# Computed single-residue variants of a nanobody against an anti-sigma factor antagonist

The target is an anti-sigma factor antagonist from Muribaculaceae; the sequence shown may be one domain of it. The binder is a nanobody, and both chains are numbered sequentially from their first residue.

Target sequence: MNVYLTQTGNHFDVAVSGNVDTQTAPEFINAVEPLRVLKNGSICIDCQRMEYISSTGLRAFVILLKTAKANNTTLIIKNLVPTVKELFDITGFSHIFSIE

Starting nanobody sequence: QVQLVESGGGLVQAGGSLRLSCAASGSDSINDEMGWYRQAPGKQRELVATISNGGIINYADSVKGRFTISRDNAKNTVYLQMNSLKPEDTAVYYCRHTYFGTSYEVRYWGQGTQVTVSS

Folding the sequences together gives this model.
Amino acid sequence: MNVYLTQTGNHFDVAVSGNVDTQTAPEFINAVEPLRVLKNGSICIDCQRMEYISSTGLRAFVILLKTAKANNTTLIIKNLVPTVKELFDITGFSHIFSIE
Amino acid sequence: QVQLVESGGGLVQAGGSLRLSCAASGSDSINDEMGWYRQAPGKQRELVATISNGGIINYADSVKGRFTISRDNAKNTVYLQMNSLKPEDTAVYYCRHTYFGTSYEVRYWGQGTQVTVSS
């Protein structure tokens, strides 16, 4: 699992690759710390290379969304692969996240 | 939250010198690389010079021998000394700070400072 964060102004572009599962979720949470403190900004998470997400990984995304909302920061998820997109749909998270 | 503030740009005659600074706030200078990139009108952003926390330096061929990068880790600041400036060096100069974690990278860009070299 790798995370690449790029900040320009008050915007983060994020790329996530590999698996966000029980073993990697703590590393993911640590890696996205800069996003959690961003106020009045915007975040775009490109999941094109994220192959798998577990329930623990989904919880980490939910925490990030809640924190972004509290900080008046928008969050968009894009390029979910079909199997992960289906997981978001089945769990109802497609209604919580802005997905493109 | 990390912010980068560039300074030291301006207008200078060919053959002159400028010194750019970039101060990083809200970050520690551990496991990082700081550097300078530039973008001339109509061109892609290109590497100028980088320096790691451990002092590993890299220069673009076009600036070797004319530009010197250095850093002050106590001030979390990187400098670019630009000597023998040419009109071709005219560009917006951007500071970049890259932090390296075990399985992640965080890249921060400054807003840029204009350098204009007149003939």

Every structure and every binding effect described here was computed from structural models; none was measured.

## Glu105 to Asp

Flagging Glu105 to Asp: probably much looser than the running best, which at this point was the starting design. Glu105 sits in the binder's CDR3. In the starting model its backbone hydrogen-bonded with the backbones of the target's Val3 and Leu5, while its side chain lay against the target's Tyr4. With Asp, the model no longer settled on a dependable placement. The swap kept the negative charge and shortened the side chain, so lost reach over Tyr4 is a plausible reason. Glu105 was retained.

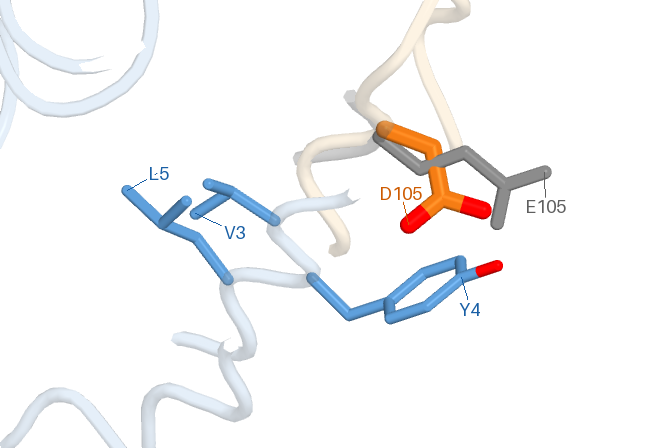
Close-up of the Glu105 to Asp swap, with the old side chain in gray, the new one in orange and the target's Val3, Tyr4 and Leu5 in blue. In every panel, a dashed line is a polar contact in that particular model; a bond that most other predictions lack is treated as absent in the text.

## Arg107 to Tyr

Under Arg107 to Tyr, the affinity of this binder was predicted to move upward, by a clear margin. Arg107, also in CDR3, paired through its backbone with the target's Leu5 and Gln7 and rested its side chain on the target's Thr6. Tyr107 kept all of these contacts, so the contact pattern alone does not explain the gain. One inference is that an uncharged ring with a polar hydroxyl suits the surface around Thr6 better than a full positive charge. Tyr107 was carried forward, and this variant became the current lead.

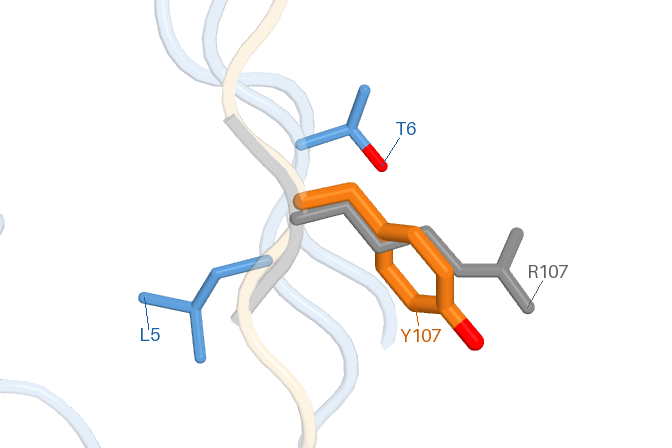
Close-up of the Arg107 to Tyr swap, with the target's Leu5 and Thr6.

## Asp32 to Thr

Outcome of Asp32 to Thr: the swap was predicted to leave the complex with the target essentially unchanged. Asp32 belongs to CDR1 and had no lasting contact with the target in the current lead. Thr32 had none either. Removing a negative charge here therefore cost no modelled interaction and created none, which fits the flat result. The current lead kept Asp32.

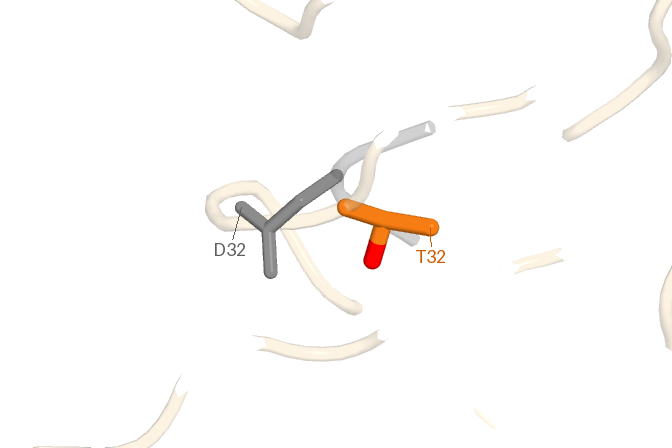
Close-up of the Asp32 to Thr swap, where no target residue is close enough to be drawn.

## Tyr104 to Lys

The verdict on Tyr104 to Lys is strongly reduced binding, as predicted. In the current lead, this CDR3 tyrosine covered the target's Val3 and Ala31, two small, apolar side chains. The lysine variant gave no reliable bound arrangement, so its own contacts cannot be read. A likely reason is that Lys replaced a broad aromatic surface with a charged chain, a poor match for apolar neighbours. Tyr104 stayed.

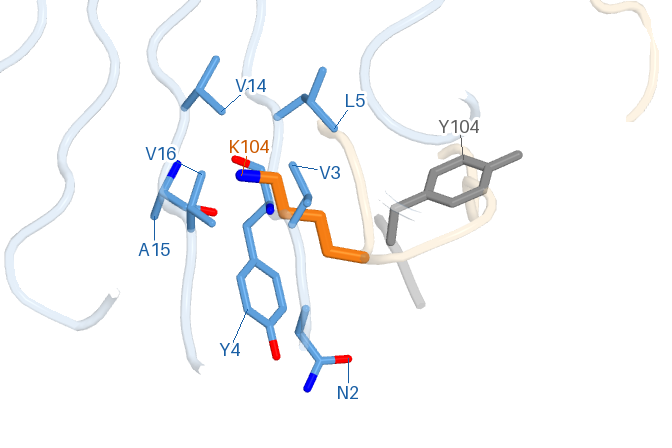
Close-up of the Tyr104 to Lys swap, with the variant laid onto the earlier design's pose near the target's Asn2, Val3, Tyr4, Leu5, Val14, Ala15 and Val16.

## Tyr108 to Ile

With Tyr108 to Ile, predicted binding held steady. Tyr108, near the end of CDR3, touched the target's Gln7 and Phe12 in the current lead. Ile108 still covered Gln7 but gave up the contact with Phe12. Elsewhere, the backbone of the binder's Val2 gained a hydrogen bond to Gln7, which may have offset part of that loss. The result suggests that a bulky hydrophobic side chain can serve here without being aromatic. With no predicted advantage to Ile, the current lead kept Tyr108.

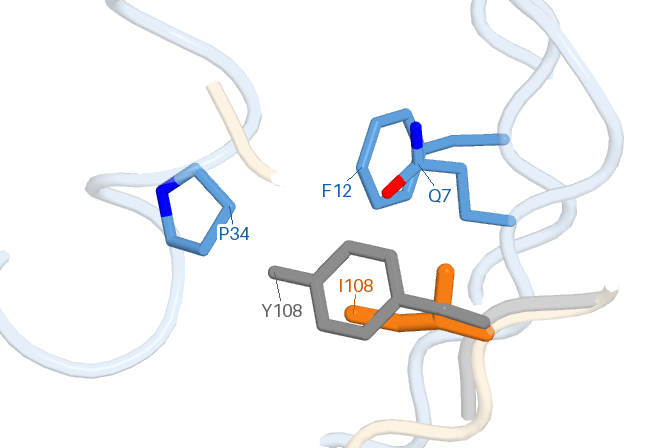
Close-up of the Tyr108 to Ile swap, with the target's Gln7, Phe12 and Pro34.

## Tyr107 to Phe

Flagging Tyr107 to Phe: probably far looser than the running best. The swap removed only the hydroxyl from the tyrosine introduced earlier. Phe107 retained the backbone pairing with the target's Leu5 and Gln7 and still lay over Thr6, so the listed contacts do not account for so large a predicted loss. The missing hydroxyl is the one chemical difference, which hints that some polarity matters at this position, although no specific lost bond was seen. Tyr107 remained in the current lead.

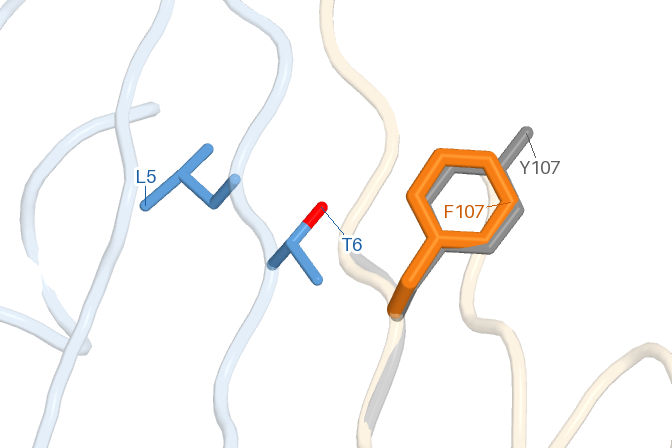
Close-up of the Tyr107 to Phe swap, with the target's Leu5 and Thr6.

## Ser103 to Asp

Under Ser103 to Asp, the affinity of this binder was predicted to move sharply downward. Ser103 opens the stretch of CDR3 that meets the target, and its backbone paired with the backbone of the target's Val3. The aspartate variant did not yield a trustworthy bound model. Asp added a negative charge in the neighbourhood of the target's Glu27, also negative, so repulsion is a reasonable inference. Ser103 was kept.

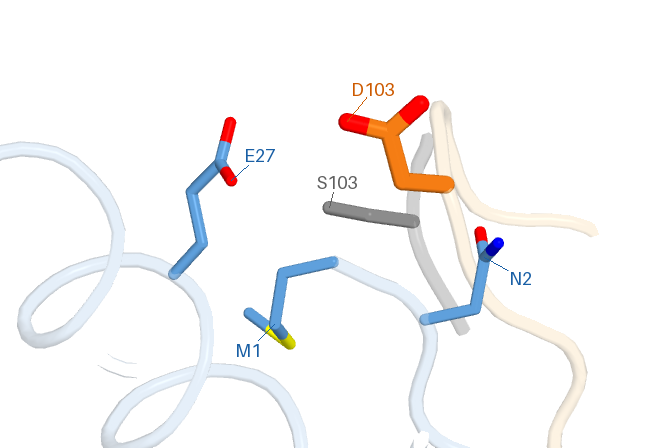
Close-up of the Ser103 to Asp swap, with the target's Met1, Asn2 and Glu27.

## Tyr108 to Gln

Outcome of Tyr108 to Gln: the swap was predicted to destabilize the complex with the target severely. The tyrosine's contacts with the target's Gln7 and Phe12 had no dependable counterpart, because the variant's placement was uncertain. Gln is polar and lacks the hydrophobic bulk that Tyr and Ile share, which may be why it fared so much worse than Ile at the same position. The current lead was unchanged.

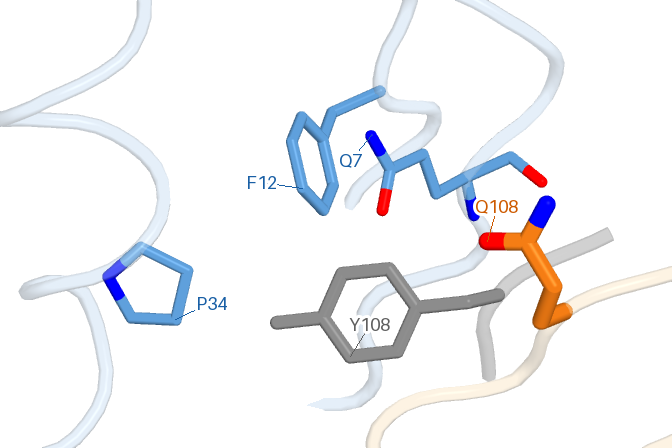
Close-up of the Tyr108 to Gln swap, with the target's Gln7, Phe12 and Pro34.

## Tyr107 to Trp

The verdict on Tyr107 to Trp is heavily reduced binding, again as a prediction. Tyr107 had paired through its backbone with the target's Leu5 and Gln7 and covered Thr6. With Trp, the model lost confidence in how the two proteins met. Trp is aromatic but larger than Tyr and has no hydroxyl; either difference could be responsible, and this variant does not separate them. Tyr107 stayed in place.

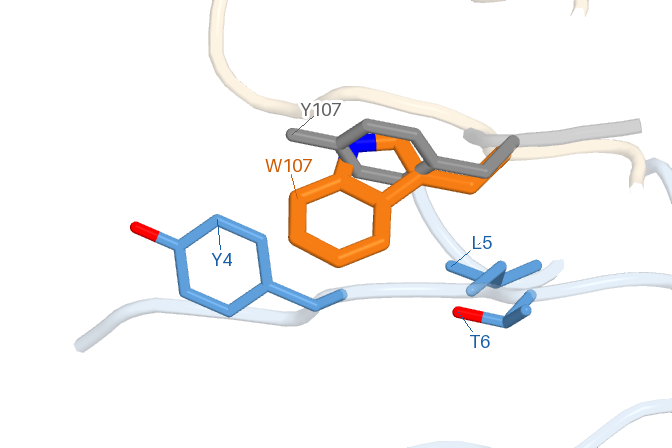
Close-up of the Tyr107 to Trp swap, with the target's Tyr4, Leu5 and Thr6.

## Tyr108 to Asn

With Tyr108 to Asn, binding was predicted to weaken greatly. Asn is shorter than Gln and equally uncharged and polar. It replaced the ring that had lain against the target's Gln7 and Phe12, and no firm bound arrangement emerged. The probable cause is the loss of hydrophobic bulk beside Phe12. The current lead retained Tyr108.

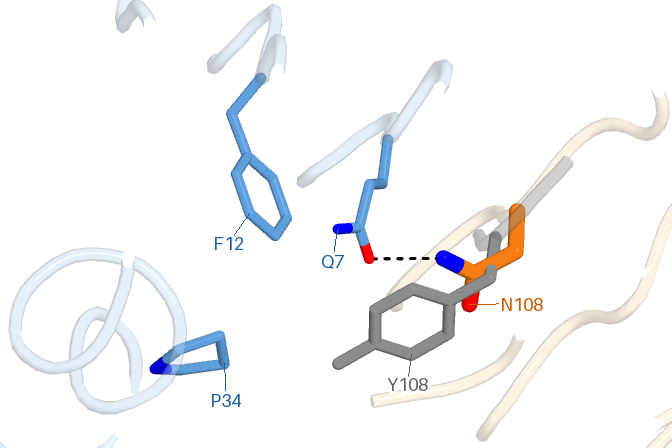
Close-up of the Tyr108 to Asn swap, with the target's Gln7, Phe12 and Pro34.

## Val106 to Leu

Flagging Val106 to Leu: probably looser than the running best, by a clear but not extreme margin. Val106, in the middle of the CDR3 contact stretch, covered the target's Leu5. Leu106 kept that contact and added Phe12. Other binder residues also gained contacts: Gln1 with Gln7, Tyr107 with Tyr4, and Tyr108 through a hydrogen bond to Gln7. Against these gains, the backbone pairing between the binder's Trp109 and the target's Gln7 disappeared. The larger side chain may have shifted the loop enough to cost that pairing. Val106 was kept.

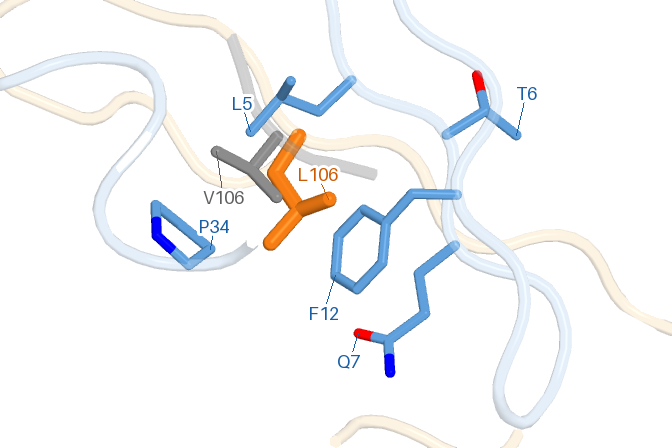
Close-up of the Val106 to Leu swap, with the target's Leu5, Thr6, Gln7, Phe12 and Pro34.

## Val106 to Lys

Under Val106 to Lys, the affinity of this binder was predicted to move far downward. Valine's contact with the target's Leu5 is hydrophobic on both sides. Lys brought a long, charged side chain to that spot, and the model could not place the complex with confidence. The likely reason is the cost of setting a charge against an apolar surface. The current lead still carried Val106.

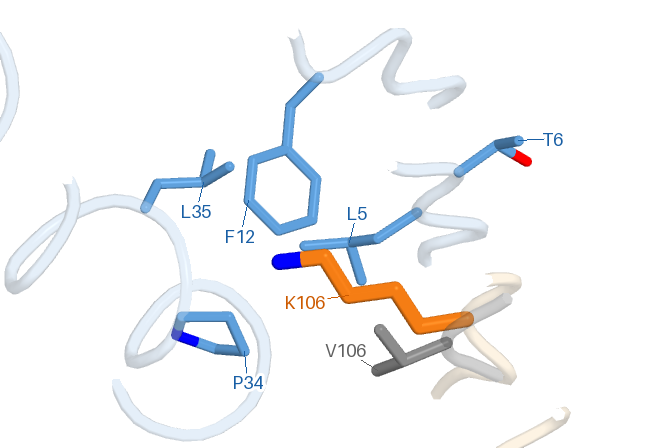
Close-up of the Val106 to Lys swap, with the variant laid onto the earlier design's pose near the target's Leu5, Thr6, Phe12, Pro34 and Leu35.

## Asn31 to Pro

Outcome of Asn31 to Pro: the swap was predicted to stabilize the complex with the target by a large margin. Asn31 lies in CDR1 and had no lasting contact with the target; neither did Pro31. The one recorded gain was a hydrogen bond from the backbone of the binder's Val2 to the target's Gln7. Tyr108 to Ile had gained the same bond without a net benefit, so it is unlikely to explain the whole effect. Proline is more rigid than asparagine, and a steadier CDR1 is possible, but the contacts do not show it. Pro31 was carried forward alongside Tyr107 as the new current lead.

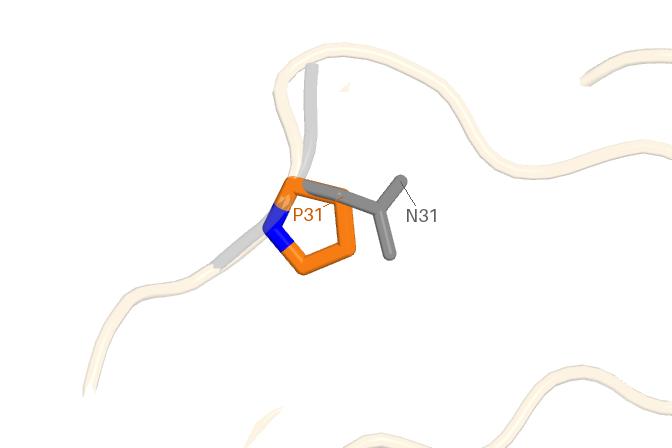
Close-up of the Asn31 to Pro swap, where no target residue is close enough to be drawn.

## Val106 to Gly

The verdict on Val106 to Gly is severely reduced binding in the prediction. Gly has no side chain beyond hydrogen, so it could not replace valine's cover over the target's Leu5. It also makes the backbone more flexible, in a stretch that depends on backbone pairing. Either effect could explain why no convincing bound arrangement was found. Val106 remained.

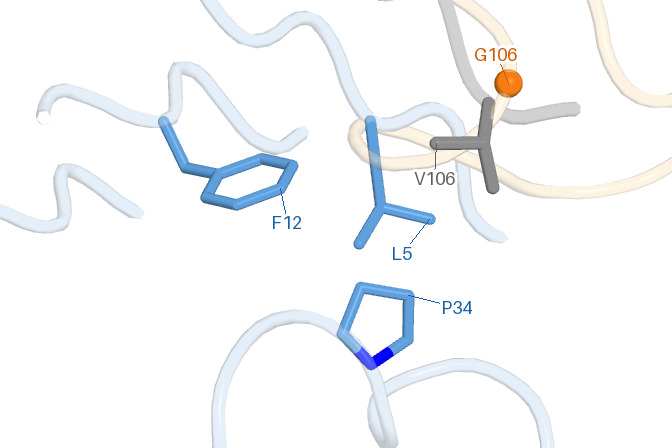
Close-up of the Val106 to Gly swap, with the variant laid onto the earlier design's pose near the target's Leu5, Phe12 and Pro34.

## Tyr108 to Asn, on the updated lead

With Tyr108 to Asn, now tested alongside Pro31, binding was again predicted to weaken greatly. Tyr108 still covered the target's Gln7 and Phe12 in the updated lead, and the asparagine variant once more lacked a dependable placement. The Pro31 background did not rescue it, consistent with a small polar side chain being a poor substitute here. Tyr108 was retained.

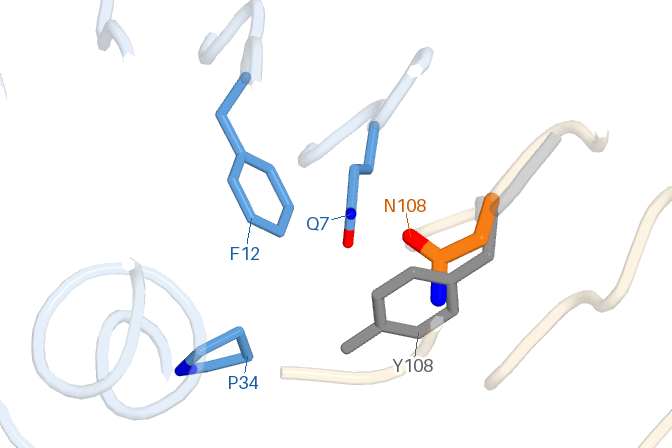
Close-up of the Tyr108 to Asn swap, with the variant laid onto the earlier design's pose near the target's Gln7, Phe12 and Pro34.

## Ser103 to Asp, on the updated lead

Flagging Ser103 to Asp in this background: probably far looser than the running best. Here Ser103 paired with the backbone of the target's Val3 and also hydrogen-bonded to the target's Glu27. This time the variant's bound model could be read. Asp103 kept the Val3 pairing, but the bond to Glu27 gave way to two negative charges close together. Repulsion between them is the likely reason for the predicted loss. Ser103 stayed.

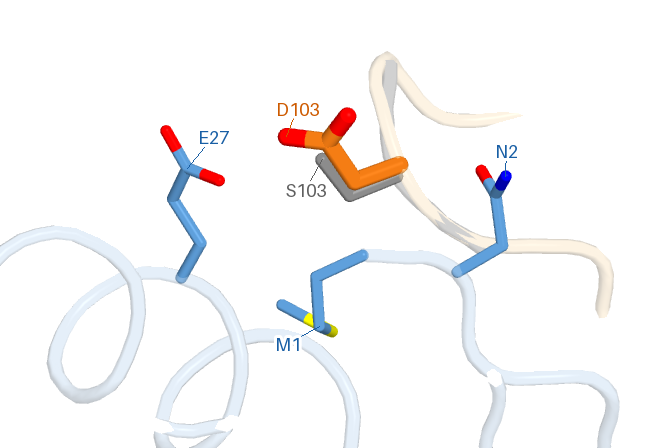
Close-up of the Ser103 to Asp swap, with the target's Met1, Asn2 and Glu27.

## Tyr108 to Arg

Under Tyr108 to Arg, the affinity of this binder was predicted to move steeply downward. Arg108 still lay against the target's Gln7 and gained a hydrogen bond to it, but the contact with Phe12 was lost. At the binder's other end, Gln1 lost its hydrogen bond to the target's Asn10. Ile had also given up Phe12 without a predicted penalty, so that loss alone is a weak explanation; the charge brought by Arg is a likelier contributor. The current lead kept Tyr108.

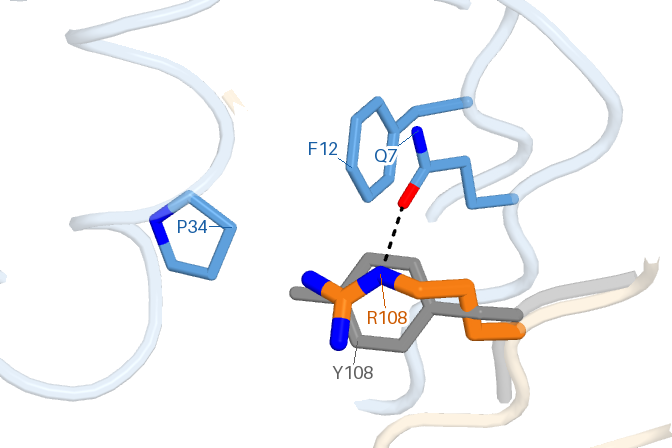
Close-up of the Tyr108 to Arg swap, with the target's Gln7, Phe12 and Pro34.

## Tyr104 to Trp

Outcome of Tyr104 to Trp: the swap was predicted to destabilize the complex with the target, plainly though not drastically. Trp104 covered the same two target residues as Tyr104, Val3 and Ala31. The recorded loss lay elsewhere, where the side chain of the binder's Gln1 no longer hydrogen-bonded to the backbone of the target's Lys39. The bulkier ring may fit less well beside Val3 and Ala31, but the local contacts do not prove it. Tyr104 was retained.

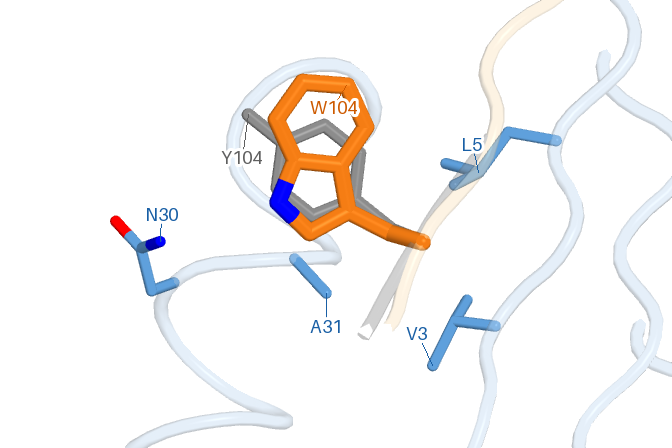
Close-up of the Tyr104 to Trp swap, with the target's Val3, Leu5, Asn30 and Ala31.

## Tyr104 to Val

The verdict on Tyr104 to Val is reduced binding, predicted as a plain loss. Val104 stayed against the target's Val3 and Ala31 and added Leu5, yet the hydrogen bond between the binder's Gln1 and the target's Asn10 was gone. Val is apolar but much smaller than Tyr, so it may offer less cover overall despite the extra neighbour. Tyr104 remained in the lead.

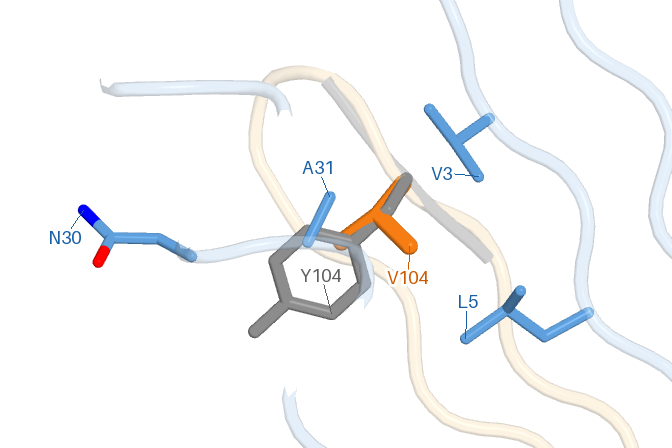
Close-up of the Tyr104 to Val swap, with the target's Val3, Leu5, Asn30 and Ala31.

## The overall best design

The best design carried two swaps from the start, Arg107 to Tyr and Asn31 to Pro. Together they were predicted to bind far more tightly than the starting nanobody.

Final nanobody sequence: QVQLVESGGGLVQAGGSLRLSCAASGSDSIPDEMGWYRQAPGKQRELVATISNGGIINYADSVKGRFTISRDNAKNTVYLQMNSLKPEDTAVYYCRHTYFGTSYEVYYWGQGTQVTVSS

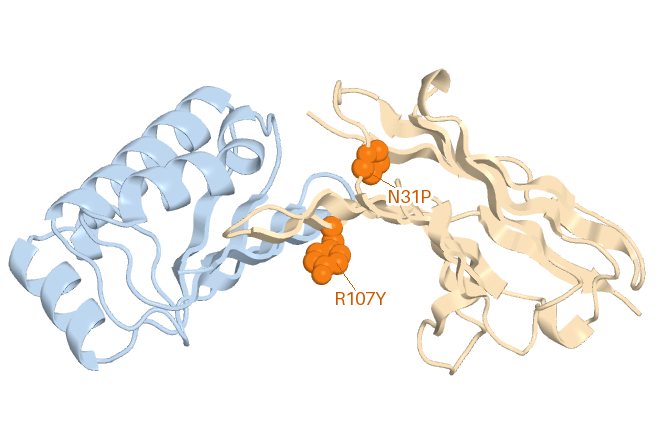
The whole final complex, with the target in pale blue, the binder in pale orange and the side chains that differ from the start shown as orange spheres.

## What this target wants from a binder

The predictions favor a CDR3 stretch that pairs, backbone to backbone, with the target strand running from Val3 to Gln7. In the final model, Ser103, Glu105, Tyr107 and the framework residue Trp109 supply that pairing, while the side chains between them cover the target's surface.

At position 103, a small, uncharged serine is favored near the target's Glu27, and a negative charge is best avoided. Position 104 favors tyrosine over Val3 and Ala31: Trp and Val were each predicted to be worse, and Lys much worse. At 105, Glu is favored over the shorter Asp. Position 106 favors valine against Leu5; Leu weakened the prediction, while Lys and Gly did so severely.

Position 107 favors tyrosine beside Thr6. Arg was weaker, and Phe and Trp were far weaker, so an aromatic ring alone is not enough. Position 108 favors hydrophobic bulk near Gln7 and Phe12: Tyr and Ile were predicted to be about equal, whereas Gln, Asn and Arg were strongly disfavored.

Outside CDR3, proline at position 31 is favored although it touches nothing on the target, and the reason remains open. Position 32 tolerated Thr in place of Asp. The final model also places the binder's Gln1 against Leu38, with hydrogen bonds to Asn10 and to the backbone of Lys39. Some weaker variants lost one of those bonds, but Gln1 itself was never changed, so its own importance is untested.